Substitutions in a nanobody against a Mytilus CS domain-containing protein

A surface that mixes charged side chains with hydrophobic ones poses a chemical problem: a binder must cover the greasy parts while compensating any polar group that it takes out of water. This site on a CS domain-containing protein from Mytilus presented such a mixture, spread over strands, loops and a stretch of helix.

Target sequence: MAEKEEYTIPDAITEEISSKIVETYISIPGLEVKWKIPGIGTAELKNNCSVTPTFNTESLEVVAVVKKDNGVEHKYKYTVQKLPGEIIPSECSTKFKDDQITIVLKKANQSSWEVLLQRGLEQAK

Starting nanobody (VHH): EVQLLESGGGEVQPGGSLRLSCAASGFTIYSALVSWYRQAPGKQREWVSHISKTGDTYYAESVKGRFTISRDNAKNTLYLQMSSLRAEDTAVYYCARLFLRRGRLEYVWGQGTLVTVKP

A model of the two together, with the target as the first chain:
Amino acid sequence: MAEKEEYTIPDAITEEISSKIVETYISIPGLEVKWKIPGIGTAELKNNCSVTPTFNTESLEVVAVVKKDNGVEHKYKYTVQKLPGEIIPSECSTKFKDDQITIVLKKANQSSWEVLLQRGLEQAK
Amino acid sequence: EVQLLESGGGEVQPGGSLRLSCAASGFTIYSALVSWYRQAPGKQREWVSHISKTGDTYYAESVKGRFTISRDNAKNTLYLQMSSLRAEDTAVYYCARLFLRRGRLEYVWGQGTLVTVKP
Repeated sequence: MAEKEEYTIPDAITEEISSKIVETYISIPGLEVKWKIPGIGTAELKNNCSVTPTFNTESLEVVAVVKKDNGVEHKYKYTVQKLPGEIIPSECSTKFKDDQITIVLKKANQSSWEVLLQRGLEQAK
Repeated sequence: EVQLLESGGGEVQPGGSLRLSCAASGFTIYSALVSWYRQAPGKQREWVSHISKTGDTYYAESVKGRFTISRDNAKNTLYLQMSSLRAEDTAVYYCARLFLRRGRLEYVWGQGTLVTVKP
């Protein structure tokens, strides 16, 4: 019997920010960050959290794991198998806030995704 | 003003069923990401289920096969059909709407409805 991976498929909202940038905001309840100075600079994940992004030319996957105080792990996987257009993987990144991952996608072409994004990105189930 | 009002909670025997309702105002339920959460006494609020703008449904592993989320545009209402209820399902159940404001995801919460599954 193969081991069953239990992943929550998170809520997400995607917006086109500019001709070059699309941002996807992923809700990860329980994701915790730490700040060197509250609200200033970039946040880092607390030791009980991990986020592993994978960017490809037309797809992406982000895996997040949140370990609770009782040792239980909550696992989340956000997967887009086919993006509306090509991205430049080396120029894509992630940012963190409490309960949230932001994926910053750099589009390879400056064509608009706005119409294609009216219902968000297609997420694998 | 965005508001969410849960109803349908109560006491039920193990194995029983309940249907929770969440009436939405100030936004159209079909235009939003809407979710159910629950909070057992002394525990943190935990995710139960959500439905995407496209209508795709997702469930926590602990409730898969027992709970069904749905929505009704005409009534602007989110539902959670709960079946095969267990003692560990005892909690205050909240509905929530996810939205984006200046790069931050935020939730609007209802006041909650209590579900008690008798031992």

All structures and binding outcomes here were predicted, with no affinity measurements behind them. Numbering ran sequentially along each chain rather than by an antibody scheme, and residues belong to the nanobody unless assigned to the target. Each mutant was built on the best design so far and compared with it.

The first mutant carried T54→G in CDR2, where the threonine had rested against target R119. Computed binding went up sharply, and the substitution was kept. G54 formed a backbone-to-backbone hydrogen bond with target R119, probably because losing the branched side chain let the main chains approach. Elsewhere, W47, Y58 and Y107 gained packing against target I9, Q123 and D11, respectively.

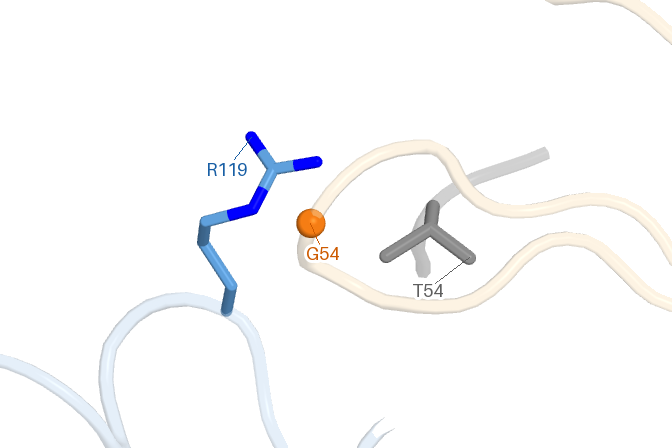
T54→G beside target R119, with the old side chain in gray, the new residue in orange and target residues in blue. Here and below, any dashes link polar atoms that lie close in one sampled model; the text follows the consensus of the predictions, so the two can differ.

V34→M + K53→A changed a CDR1 valine with no lasting target contact and a CDR2 lysine that grazed target L117, Q118 and R119. The result was a predicted gain, and both were carried forward. A53 packed against target R119, M34 stayed off the interface, and L100 lost contact with target E15. Removing a positive charge near an arginine may have helped, although neither substitution was tested alone.

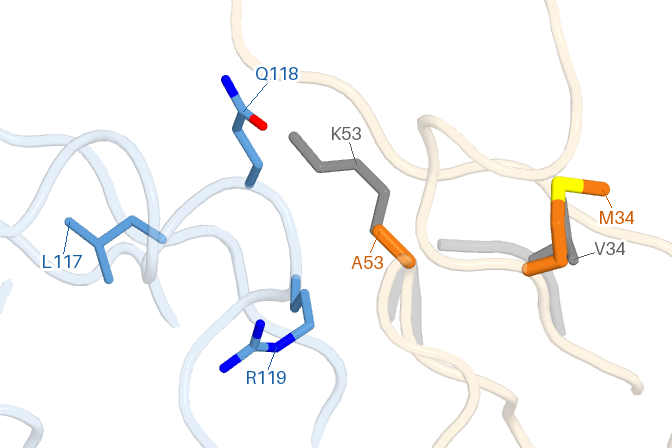
V34→M + K53→A, shown with target L117, Q118 and R119.

In H50→K + L100→M, the CDR2 histidine had touched target I9 and hydrogen-bonded to target D11, while the CDR3 leucine had lain against target I13 and Y25. Computed binding fell steeply. The complex could not be modelled reliably, leaving the new contacts unknown. Flexible lysine may have lacked the histidine ring's hydrogen-bonding geometry, or methionine may have fitted the hydrophobic patch less well.

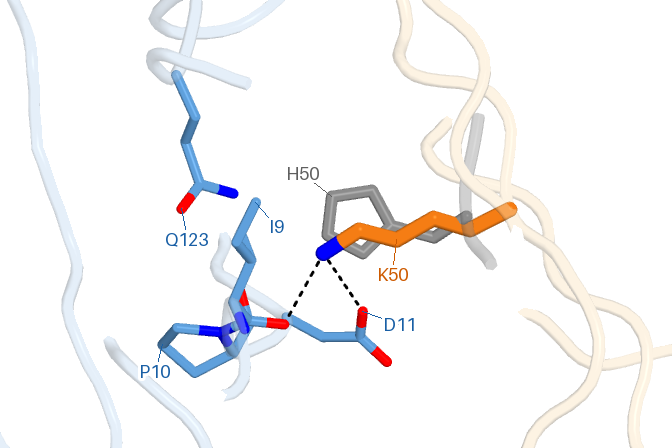
H50→K among target I9, P10, D11 and Q123.

L33→P replaced a CDR1 leucine that packed against target D11. A large predicted loss followed. Proline made no lasting target contact, although L100 regained its contact with target E15. The substitution probably removed cover from the aspartate and may also have distorted the neighbouring nanobody backbone.

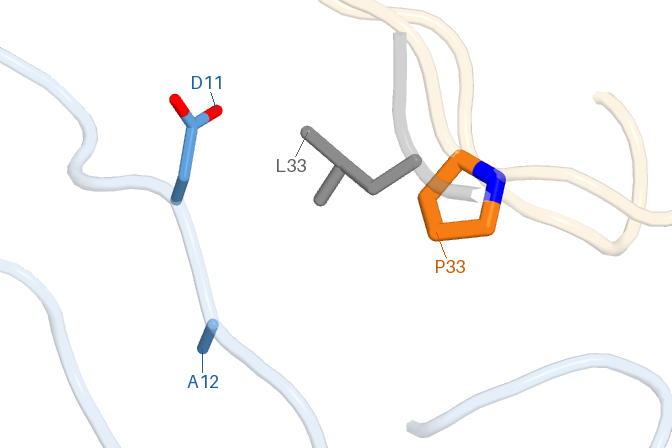
L33→P near target D11 and A12.

Y107→F removed the hydroxyl from a CDR3 tyrosine that both packed against and hydrogen-bonded to target D11 and S27. Computed binding went down by a wide margin. Phenylalanine preserved the packing but lost the hydrogen bonds, and new contacts from Y30 and the A53 backbone to target R119 did not compensate. This pointed to the hydroxyl as an important partner for these polar groups.

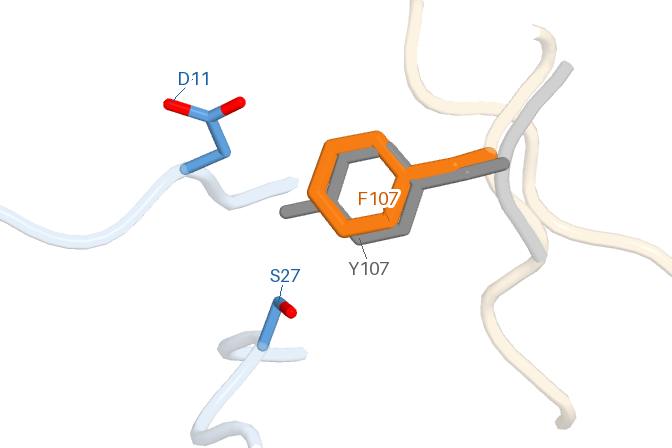
Y107→F with target D11 and S27.

G54→Y put an aromatic side chain on the glycine whose backbone bonded to that of target R119. The predicted loss was large. Tyrosine packed against target R119 and E122 and bonded to the backbone of target G120, but the original main-chain bond disappeared, as did R104's contacts with target K97 and D98. Like threonine before it, tyrosine seemed to obstruct close approach.

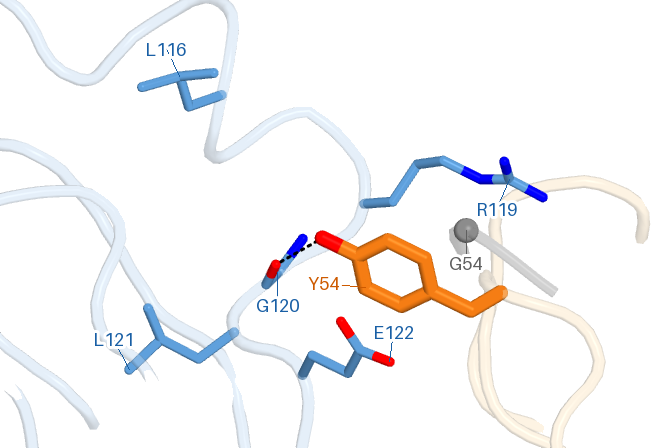
G54→Y alongside target L116, R119, G120, L121 and E122.

Y30→G + D56→S altered a CDR1 tyrosine with no persistent target contact and a CDR2 aspartate lying close to the likewise negative target E122. Computed binding went up, making this the best design so far. S56 hydrogen-bonded to target E122, while G30 remained unengaged. Exchanging repulsion for a hydrogen bond was a plausible explanation, but a contribution from G30 could not be excluded.

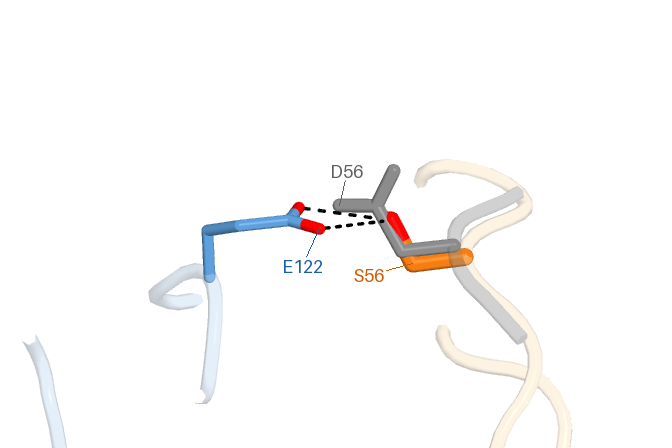
D56→S next to target E122.

The next mutant, F99→S + G103→N, changed a CDR3 phenylalanine that brushed target I13 and a glycine whose backbone hydrogen-bonded to target K97 and Q100. Computed binding was essentially unchanged, and the pair was not kept. S99 remained marginal, N103 retained the backbone bonds while adding packing and a hydrogen bond to target Y25, and L100 reached target E15. The added contacts brought no evident net benefit.

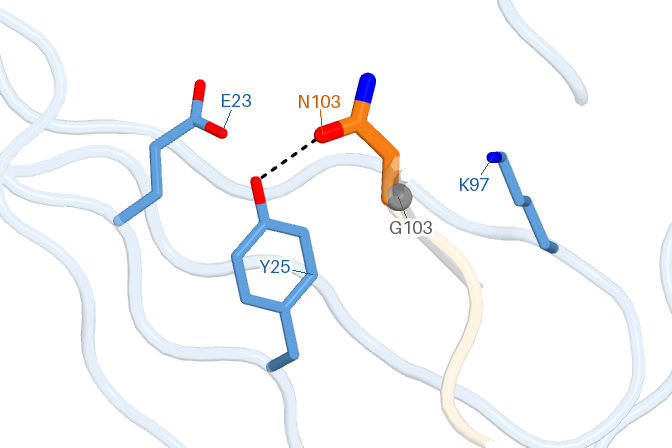
G103→N with target E23, Y25 and K97.

A53→D + Y107→N replaced the alanine against target R119 and the tyrosine bonded to target D11 and S27. This produced a large predicted loss. D53 still packed against the arginine, whereas N107 had no stable contact, and R104 no longer lay close to the charge of target K97. Asparagine was probably too short to stand in for tyrosine, though the aspartate may have carried its own cost.

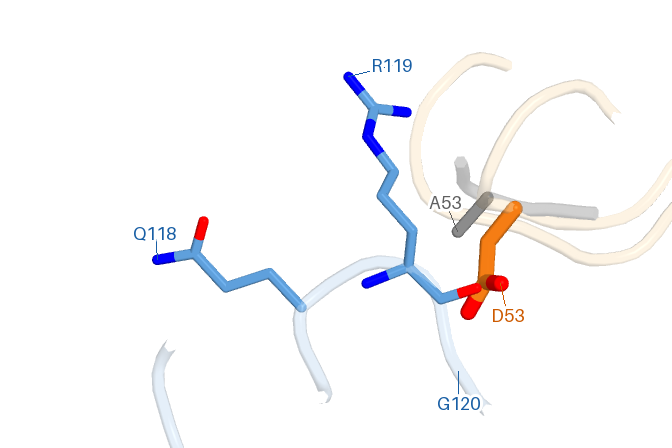
A53→D near target Q118, R119 and G120.

L100→D + Y107→I exchanged the leucine on target I13 and Y25 for an acid, and the tyrosine at target D11 and S27 for a branched hydrocarbon. Computed binding dropped heavily, and no dependable binding arrangement emerged. Either change could have been responsible, since aspartate suits a hydrophobic patch poorly and the isoleucine side chain cannot form hydrogen bonds.

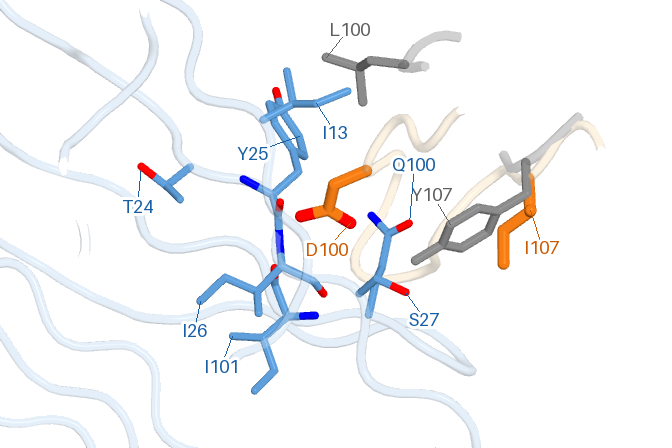
L100→D + Y107→I laid onto the earlier design's pose, with target residues including I13, Y25, S27 and Q100.

L105→T shortened a CDR3 leucine that nestled among target I13, Y25, I26, S27 and Q100, with its backbone hydrogen-bonded to the last. The mutant showed a large predicted loss and could not be placed on the target with confidence. Threonine, smaller and more polar, probably left this hydrophobic surface poorly covered.

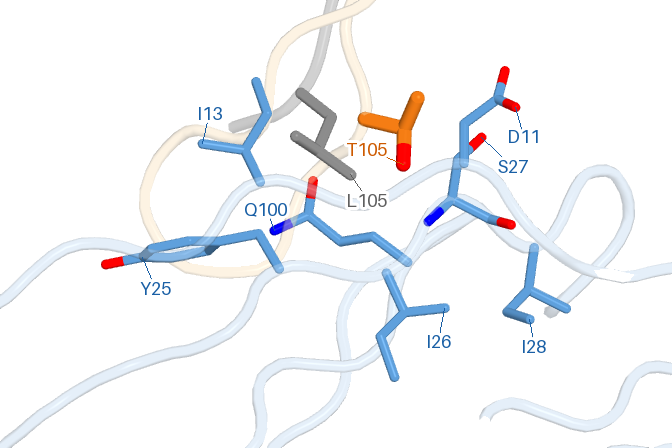
L105→T superimposed on the earlier design's pose, with target residues including I13, Y25, I26, S27 and Q100.

L33→R + Y107→R introduced positive charges in place of the leucine touching target D11 and the tyrosine bonded to target D11 and S27. Computed binding went far down, and the geometry of the complex was uncertain. Although arginine can pair with aspartate, these long side chains may have crowded the site and repelled each other.

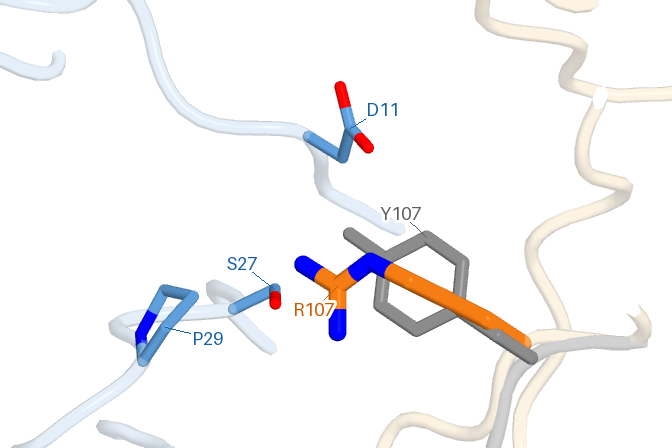
Y107→R laid onto the earlier design's pose, beside target D11, S27 and P29.

In L100→F + R104→H, the leucine had covered target I13 and Y25, and the CDR3 arginine had leaned on target K97 despite their like charges. The outcome was a large predicted loss. F100 kept the leucine's partners, but H104 only skimmed target K97 and Q100. The nanobody shifted, and E61, L98 and L105 lost packing against target E6, A12 and I13, respectively. The bulkier ring may have displaced it, or arginine's packing may have outweighed its repulsion.

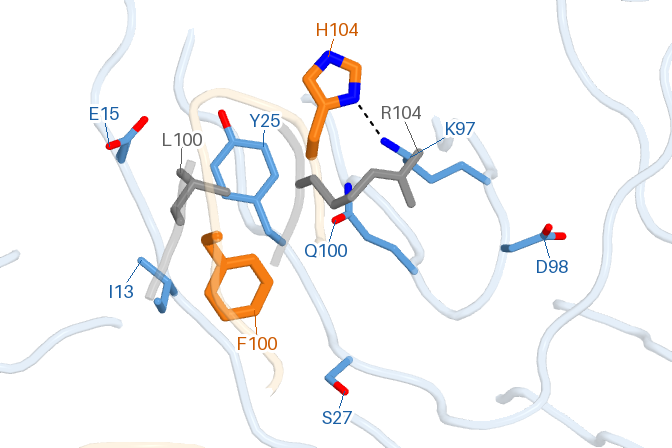
L100→F + R104→H, with target residues including I13, Y25, K97 and Q100.

L105→G deleted the side chain lying among target I13, Y25, I26, S27 and Q100. Computed binding went down greatly, with no trustworthy model of the complex. Together with the threonine result, this suggested that the position needed leucine's hydrophobic bulk, although glycine might also have loosened the loop.

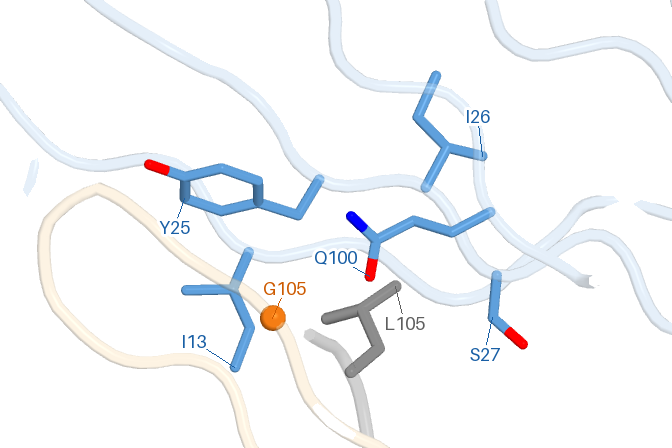
L105→G overlaid on the earlier design's pose, among target I13, Y25, I26, S27 and Q100.

F99→Y added a hydroxyl to the phenylalanine in glancing contact with target I13. Computed binding held about level, and phenylalanine was retained. Tyrosine touched target I13 just as lightly, while R104 moved away from the charge of target K97. As with serine, a peripheral location probably explained the tolerance.

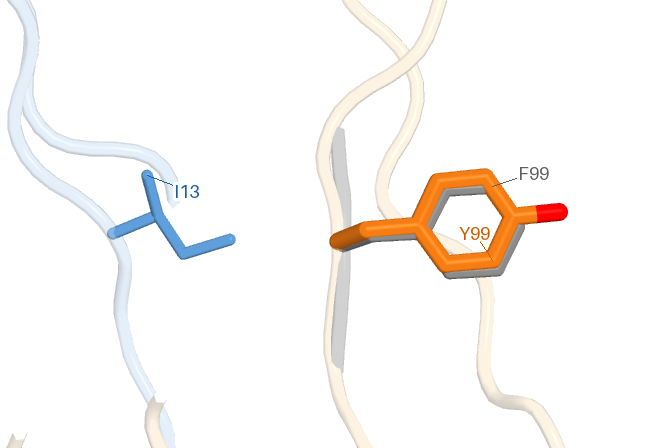
F99→Y beside target I13.

The best design overall carried Y30→G + V34→M + K53→A + T54→G + D56→S. It showed a large predicted gain over the start and had a confidently modelled interface.

Final sequence: EVQLLESGGGEVQPGGSLRLSCAASGFTIGSALMSWYRQAPGKQREWVSHISAGGSTYYAESVKGRFTISRDNAKNTLYLQMSSLRAEDTAVYYCARLFLRRGRLEYVWGQGTLVTVKP

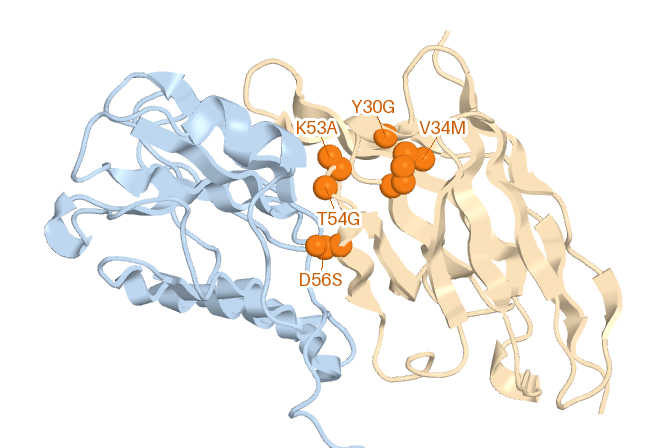
The whole final complex, with the target in pale blue, the nanobody in pale orange and side chains that differ from the start as orange spheres.

Overall, the predictions favoured a binder that surrounded target D11 with hydrogen-bond partners (S35, Y37, H50 and Y107) and nonpolar cover (L33 and L98), with aromatic W47 and Y58 against nearby target I9. Over target I13 and Y25, they favoured leucine at 105 and, less certainly, at 100, beside CDR3 backbone bonds to target K97 and Q100. Facing target R119 and E122, they preferred small, uncharged residues: glycine at 54 and, on evidence from paired substitutions, alanine at 53 and serine at 56. Position 99 appeared tolerant. The changes to avoid were removing the Y107 hydroxyl, shrinking L105, placing proline at 33 and adding bulk at 54; mutants that offered target D11 a lysine or arginine in place of its existing partners also gave large predicted losses.